Biochemist: The target is a DUF1877 family protein from an unclassified Thiothrix, and the design is a 64-residue minibinder.

Target sequence: MCLDISTIGDANTGILLQYPRLVWDIVFPQYSNLLTTRNEYSPEENMGSGLLHRNSFEPEPVTFKESLGEYWHGLHYLMCQEVWCGSLPDAFLIDGGEFVGDVDVGYGPARVFTAKEVEGIARSVLRKTRRDLTTSFDASKMLDFDIYPQIWDNENALATCLERFSSLQAFLKNAVDNQLGMVLYLSRRD

Starting binder sequence: MKPFKVKFRGSVLRFIEREDEDGEIYYRVWEIPLRDTPPLFPNGSERLSPEEVAELIAELKRRQ

Here is the predicted structure of the unmutated complex.
């Protein structure tokens, strides 16, 4: 299970929540036409217009993407000191935002946060340091708590968490600087 | 929509409240496997009524 993240403008968040199958344009853009064929047509097209209307996103001037790989649950624990709970904004990896319909993109639907919500998340996450996360890291406790994926005694586990954390901070800064929201989802590894 | 989570053995069940066209409440339940354990839902999710959710939660508590 990998956590993947992409920025999205608030106008497109509105379109995505109205037409959830458009999430495939974000998740698998090279296959989106095949996956979203049934979403090409508005329900209004079936009310006698005689013309088919394809739903699509507005152009995004810039898009940023990131993957936390399998380290998302570990990063949640290091930021919140909670296994499966925690308060927003810090619990955002596992909680909060709005679900994108019932479209299963791997391990359930994607979640979307507005640009304003991303600002709140970034204010908290960007203040955290690698030292803060190192202080919270405890391989034995993380294994005992069943934190996914049970790799916390590996020699590189902390170093990889810190690298992913730095990448997450860079992603959030880019999103804030461009007034963007974000879409998060648990993908299958392949 | 006010999701909640229930941990059961090697999985977390995520309950997403929905409203149908008639205004009736139902839940979409998603299974998130944290370990390699037999799934509760063969397809990874189910649609449940509020009564079925209450019965499921009671049954899971009995099994723990």
């Amino acid at each position: 299970m990998c956590l993947d993240i992409s920025t999205i403008g608030d106008a497109n968040t509105g379109i995505l929540l109205q037409y959830p199958r458009l999430v495939w344009d974000i998740v698998f853009p090279q296959y989106s036409n095949l996956l979203t064929t049934r979403n090409e047509y508005s329900p209004e097209e079936n009310m006698g217009s005689g013309l088919l209307h394809r739903n699509s996103f507005e152009p995004e001037p810039v898009t940023f993407k990131e993957s936390l790989g399998e380290y998302w649950h570990g990063l949640h624990y290091l930021m919140c000191q909670e296994v499966w709970c925690g308060s927003l904004p810090d619990a955002f990896l596992i909680d909060g935002g709005e679900f994108v319909g019932d479209v299963d993109v791997g391990y359930g639907p994607a979640r979307v946060f507005t640009a304003k919500e991303v600002e709140g998340i970034a204010r908290s996450v960007l203040r955290k340091t690698r030292r803060d996360l190192t202080t919270s890291f405890d391989a034995s406790k993380m294994l005992d708590f069943d934190i996914y994926p049970q790799i916390w005694d590996n020699e590189n586990a902390l170093a990889t968490c810190l690298e992913r954390f730095s990448s997450l901070q860079a992603f959030l800064k880019n999103a804030v600087d461009n007034q963007l929201g974000m879409v998060l989802y648990l993908s299958r590894r392949d | 929509m006010k999701p909640f989570k229930v941990k059961f053995r090697g999985s977390v069940l995520r309950f997403i409240e929905r409203e149908d066209e008639d205004g009736e409440i139902y839940y979409r339940v998603w299974e998130i496997p944290l370990r390699d354990t037999p799934p509760l839902f063969p397809n990874g999710s189910e649609r449940l009524s509020p009564e079925e959710v209450a019965e499921l939660i009671a049954e899971l508590k009995r099994r723990q």

What does the site look like?

Structural biologist: It is mostly loops, where the target's aromatic Trp84, Phe99 and Tyr107 lie among its acidic Asp95, Asp102 and Asp146. The binder meets them with three strands and adjoining loops. All structures and effects on binding here come from computation rather than measurement.

Biochemist: The first step takes binder tyrosine 26 to isoleucine and arginine 28 to glutamine. What happens?

Structural biologist: The modelled interface deteriorates. Both original residues sit on the third strand and only graze target Asp102. Losing a hydroxyl and a positive charge near that acid may matter, but the variant cannot be placed reliably. The starting design remains the current lead.

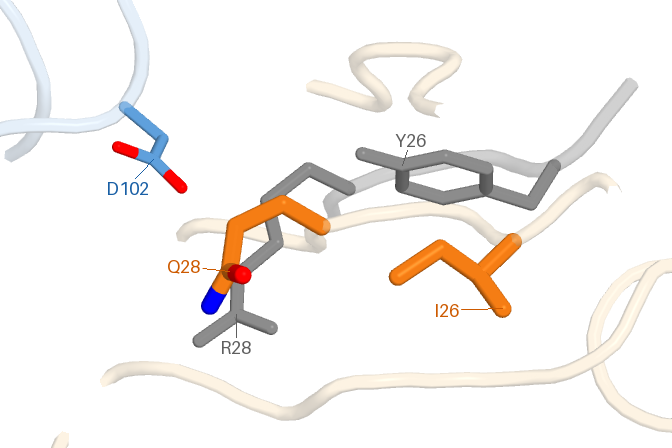
Binder tyrosine 26 to isoleucine and arginine 28 to glutamine beside target Asp102, with old side chains gray, new ones orange and target residues blue. Each close-up shows one of several predicted models, with close polar atoms joined by dashes; a bond that most other predictions lack is treated as absent in the text.

Biochemist: What about arginine 14 to histidine with leucine 34 to isoleucine?

Structural biologist: That pair is computed to be unfavorable, so it is dropped. Binder Arg14, on the second strand, rests against target Phe99, close to the like charge of target Arg111, while the binder's loop residue Leu34 touches target Trp84. Histidine might ease the repulsion, but with no dependable pose, neither edit's effect can be traced.

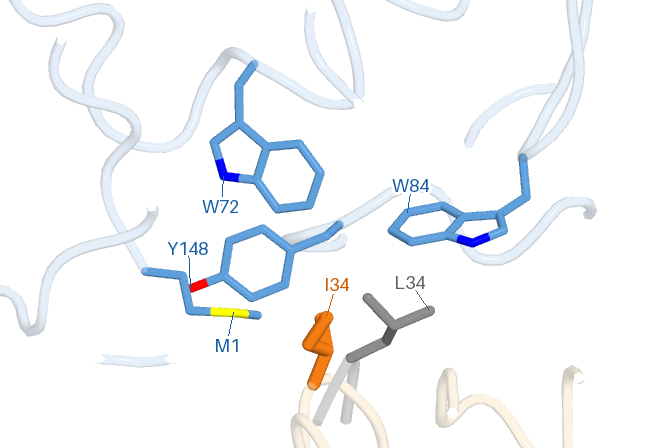
Leucine 34 to isoleucine, with the variant overlaid on the earlier pose near target Met1, Trp72, Trp84 and Tyr148.

Biochemist: And lysine 2 to tyrosine with valine 12 to alanine?

Structural biologist: The modelled interface improves, making this the current lead. Loop position 2 has no lasting target contact before or after. On the second strand, Ala12 touches target Trp84 as valine does, and binder Leu34 gains contact with target Tyr148. A smaller side chain may let the strand settle against the bulky indole, though the step does not separate the edits.

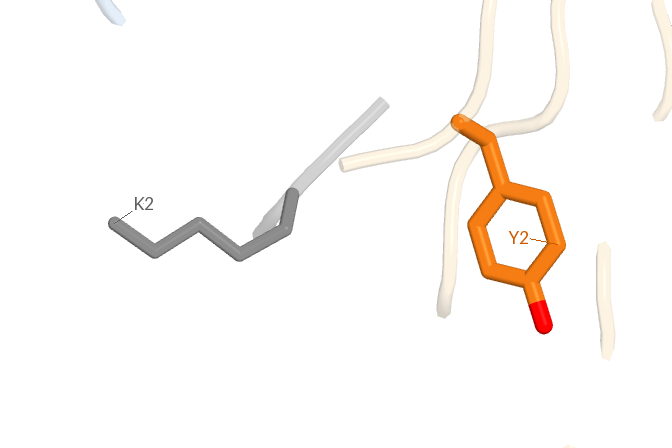
Lysine 2 to tyrosine, with the old binder overlaid on the new pose and no target residue near enough to draw.

Biochemist: How does arginine 18 to tyrosine fare?

Structural biologist: It is computed to be favorable and is carried forward. Arg18, on the binder's second strand, hydrogen-bonds to the backbone of target Gly101 and forms a salt bridge with target Asp102. Tyrosine gives up the bridge, keeps the hydrogen bond and lies against both residues, suggesting that a flat ring with a polar tip suits this loop better than a charge.

Elsewhere, binder Lys7, Ile32 and Leu34 gain contact with target Val83, Trp84 and His73, respectively. Binder Leu34 leaves target Trp84 and Tyr148, and binder Trp30 leaves target Asp102.

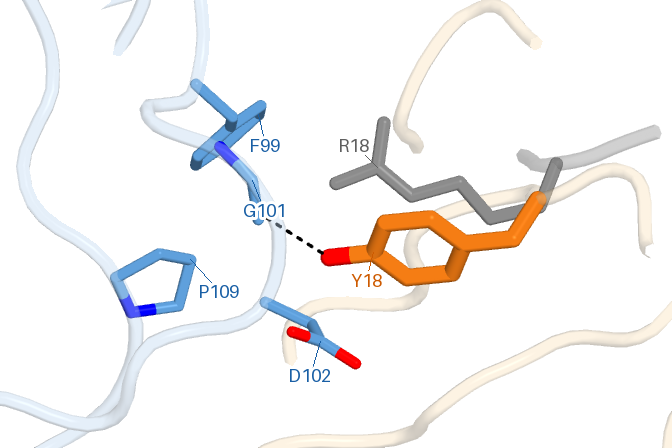
Arginine 18 to tyrosine beside target Phe99, Gly101, Asp102 and Pro109.

Biochemist: What comes of isoleucine 16 to leucine with leucine 34 to isoleucine?

Structural biologist: The modelled interface deteriorates sharply, and the current lead stands. Its Ile16, on the second strand, nestles against target Phe99 and Pro109, while its Leu34 touches target His73 and makes a backbone hydrogen bond to target Gln150. The variant's placement is uncertain. Both edits preserve hydrophobicity and move a branch, so shape probably matters at one position or both.

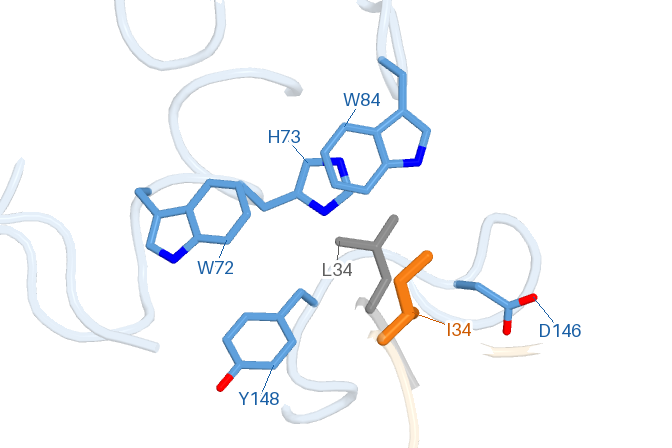
Leucine 34 to isoleucine among target Trp72, His73, Trp84, Asp146 and Tyr148.

Biochemist: And tyrosine 18 to serine?

Structural biologist: This edit is computed to be strongly unfavorable, so tyrosine stays. The hydrogen bond to target Gly101 disappears, along with the packing against that residue and Asp102. Serine also has a hydroxyl, but is presumably too short to deliver it to the loop.

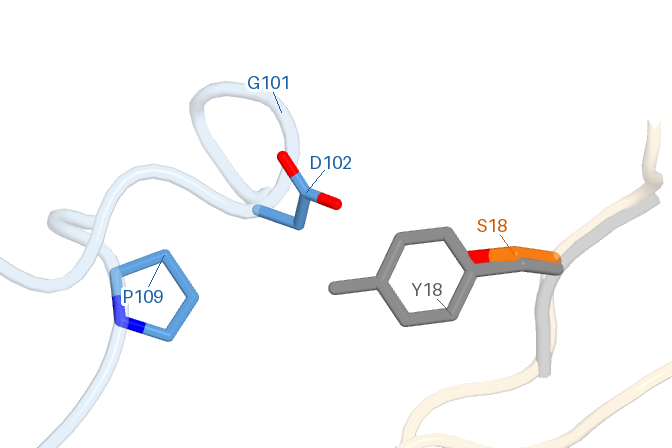
Tyrosine 18 to serine near target Gly101, Asp102 and Pro109.

Biochemist: The next step pairs isoleucine 16 to glutamate with isoleucine 32 to phenylalanine. What is the result?

Structural biologist: The modelled interface deteriorates greatly, and neither edit is kept. Binder Ile32, on the third strand, sits among target Met1, Trp72, Trp84 and Leu186. A phenyl ring could crowd that cluster, while glutamate would bring a charge to the nonpolar surface of target Phe99 and Pro109. No trustworthy pose emerges to support either explanation.

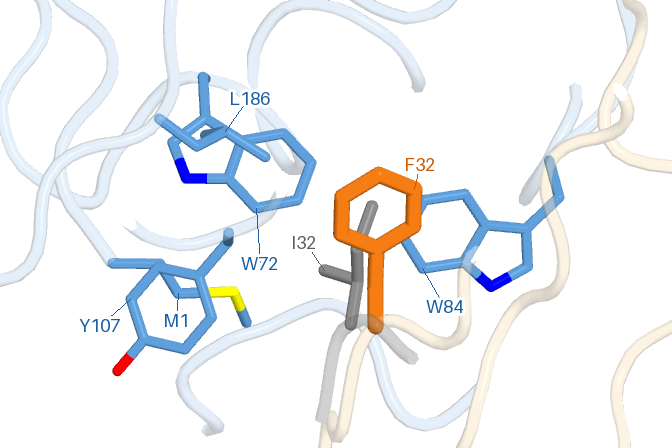
Isoleucine 32 to phenylalanine among target Met1, Trp72, Trp84, Tyr107 and Leu186.

Biochemist: What about glutamate 17 to arginine with tryptophan 30 to phenylalanine?

Structural biologist: Together they are computed to be favorable, and both join the current lead. Position 17, on the second strand, has no persistent target contact with either side chain. On the third strand, Phe30 covers target Asp104, Gly108 and Pro109 just as tryptophan does. Binder Met1 now reaches target Phe99, and binder Arg28 hydrogen-bonds to the backbone of target Asp102. The smaller ring seems sufficient, and added positive charge may suit this acidic site, but the credit cannot be divided.

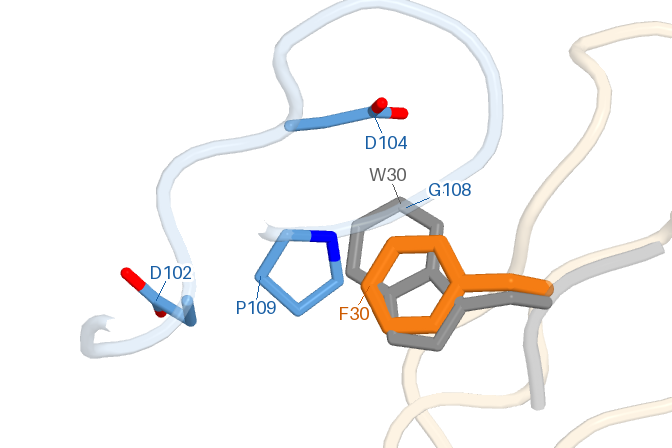
Tryptophan 30 to phenylalanine beside target Asp102, Asp104, Gly108 and Pro109.

Biochemist: How do isoleucine 16 to valine and arginine 35 to lysine fare together?

Structural biologist: They are computed to be highly unfavorable and are discarded. Val16 still touches target Phe99 but loses Pro109. In the loop after the third strand, Lys35 preserves arginine's packing and salt bridge with target Asp146 and adds contact with target Gln150. Binder Met1, Lys7 and Ile32 lose target Phe99, Val83 and Trp84, respectively, although binder Leu34 regains Trp84. Valine's shorter reach may loosen the fit, but lysine could contribute too.

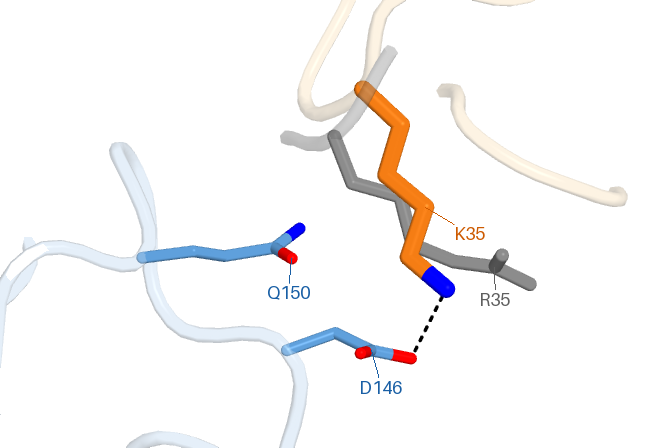
Arginine 35 to lysine beside target Asp146 and Gln150.

Biochemist: And tyrosine 18 to phenylalanine with arginine 35 to alanine?

Structural biologist: Here the modelled interface deteriorates severely, leaving the current lead unchanged. Phenylalanine lacks the hydroxyl for bonding to target Gly101, and alanine cannot form a salt bridge with target Asp146. Either loss could be responsible, and the prediction does not settle on how this variant sits.

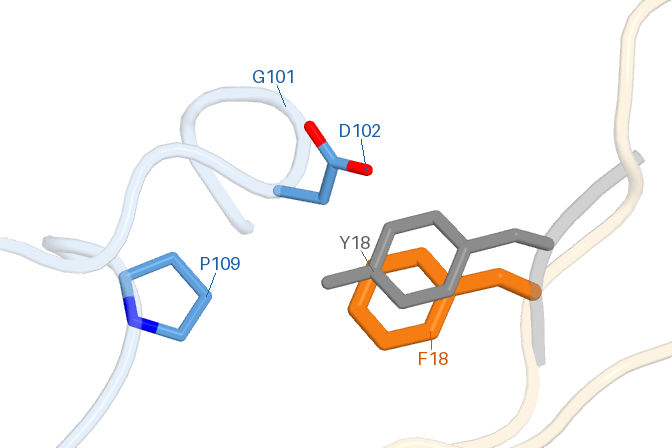
Tyrosine 18 to phenylalanine near target Gly101, Asp102 and Pro109.

Biochemist: What does aspartate 22 to asparagine do?

Structural biologist: It is computed to be roughly neutral and is not adopted. Neither side chain at this binder loop position stays in touch with the target, which may be why removing the charge matters little.

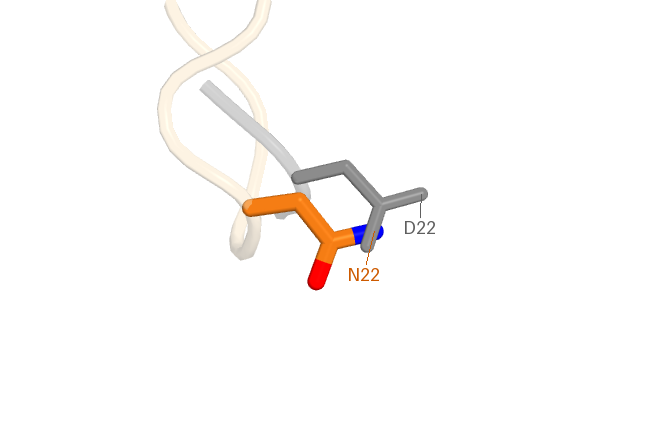
Aspartate 22 to asparagine, with no target residue close enough to show.

Biochemist: What about lysine 5 to phenylalanine?

Structural biologist: The modelled interface deteriorates, so lysine remains. On the binder's first strand, Lys5 lies against target Trp84 and forms a salt bridge with target Asp95. Phenylalanine keeps Trp84 and adds target Ile94, but forfeits the bridge. Binder Lys7 shifts its packing from target Val83 to Asp146, binder Leu34 shifts from target His73 to Trp84, and binder Met1 loses target Phe99. Lysine probably fits because it offers both a hydrocarbon stem for the ring and a charged tip for the acid.

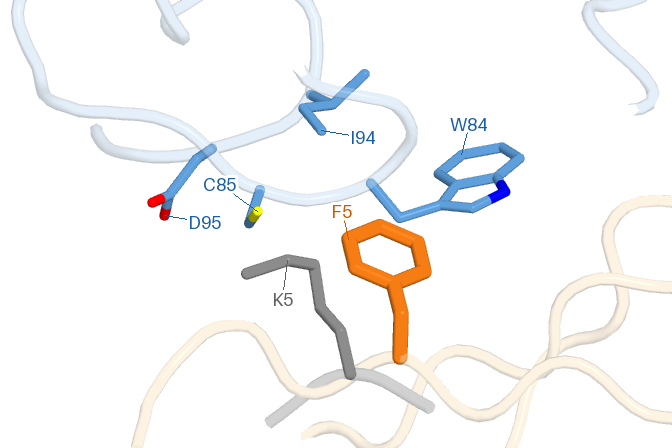
Lysine 5 to phenylalanine among target Trp84, Cys85, Ile94 and Asp95.

Biochemist: And isoleucine 32 to leucine?

Structural biologist: That is computed to be unfavorable, and the current lead keeps isoleucine. Leucine retains target Met1, Trp84 and Leu186 but exchanges target Trp72 for Tyr107. The side chains are the same size, so isoleucine's branching appears to match this hydrophobic cluster better.

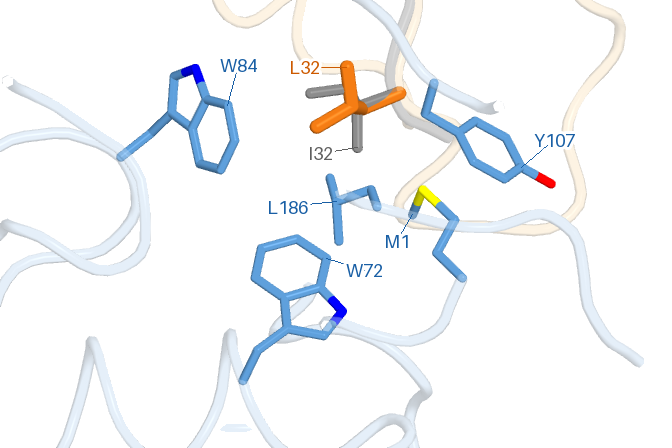
Isoleucine 32 to leucine among target Met1, Trp72, Trp84, Tyr107 and Leu186.

Biochemist: What happens with proline 3 to serine?

Structural biologist: The modelled interface improves, and this becomes the current lead. Both residues touch target Phe99 from the first strand. Binder Met1 gains a backbone hydrogen bond to target Glu98, while binder Leu34 gains contact with target Asp146 and loses its backbone hydrogen bond to target Gln150. Removing proline's constraint may let the start of the chain lie more comfortably along the target.

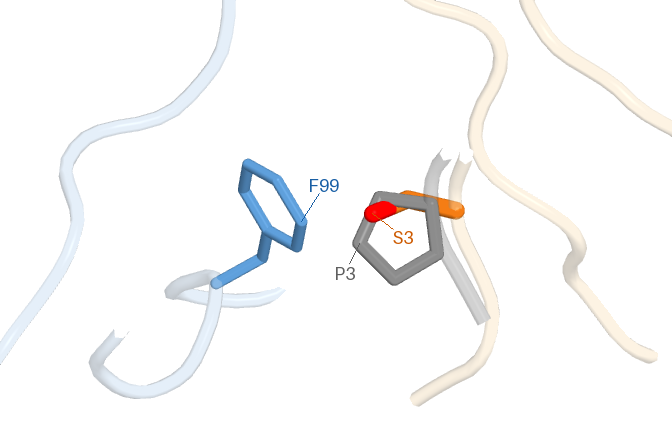
Proline 3 to serine beside target Phe99.

Biochemist: How does glutamate 31 to lysine fare?

Structural biologist: It is computed to be very unfavorable and is not kept. Glu31, on the binder's third strand, only brushes target Tyr107, and the variant has no reliable placement. The contacts do not explain so large an effect.

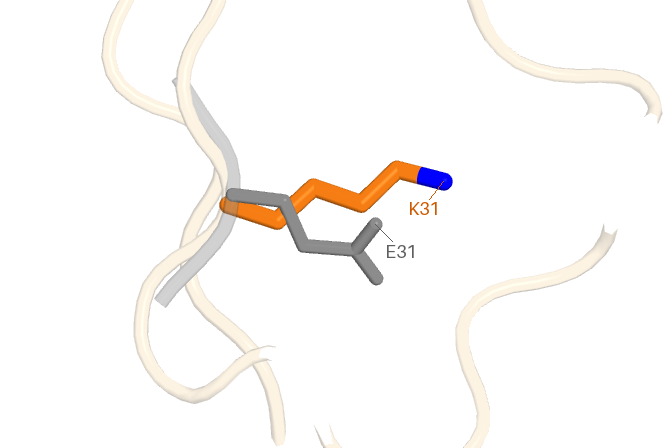
Glutamate 31 to lysine, with no target residue near enough to draw.

Biochemist: Which design comes out best overall?

Structural biologist: The one carrying lysine 2 to tyrosine, proline 3 to serine, valine 12 to alanine, glutamate 17 to arginine, arginine 18 to tyrosine and tryptophan 30 to phenylalanine. Its modelled interface improves greatly on the start and is predicted with confidence.

Final binder sequence: MYSFKVKFRGSALRFIRYEDEDGEIYYRVFEIPLRDTPPLFPNGSERLSPEEVAELIAELKRRQ

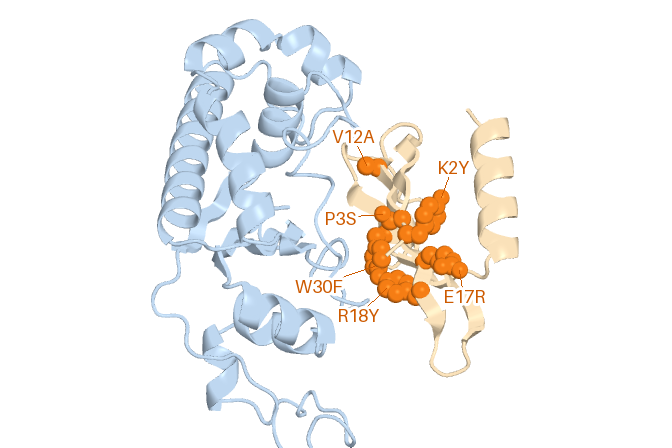
The whole final complex, with the target pale blue, the binder pale orange and side chains that differ from the start as orange spheres.

Biochemist: So what does this target want from a binder?

Structural biologist: The predictions favor closely fitted hydrophobic side chains flanked by polar anchors. Single edits give the clearest evidence: isoleucine at binder position 32 for the cluster around target Trp72 and Trp84, tyrosine at 18 to cover and hydrogen-bond to the target's Gly101 loop, lysine at 5 for target Trp84 and Asp95, and serine over proline at 3.

Paired edits more tentatively support binder Ile16 against target Phe99 and Pro109, a small Ala12 against target Trp84, Phe30 over target Gly108 and Pro109, Leu34 near target His73, and Arg35 at target Asp146.

The predictions argue against shortening binder residue 18 to serine, trading the charge at 5 for a ring, or reversing the charge at 31. Replacing binder Tyr26 and Arg28 also looks risky, and both end up hydrogen-bonded to target Asp102. Even conservative aliphatic swaps deserve caution at 32, and possibly at 16 and 34, because the modelled fit seems to depend on shape as well as hydrophobicity.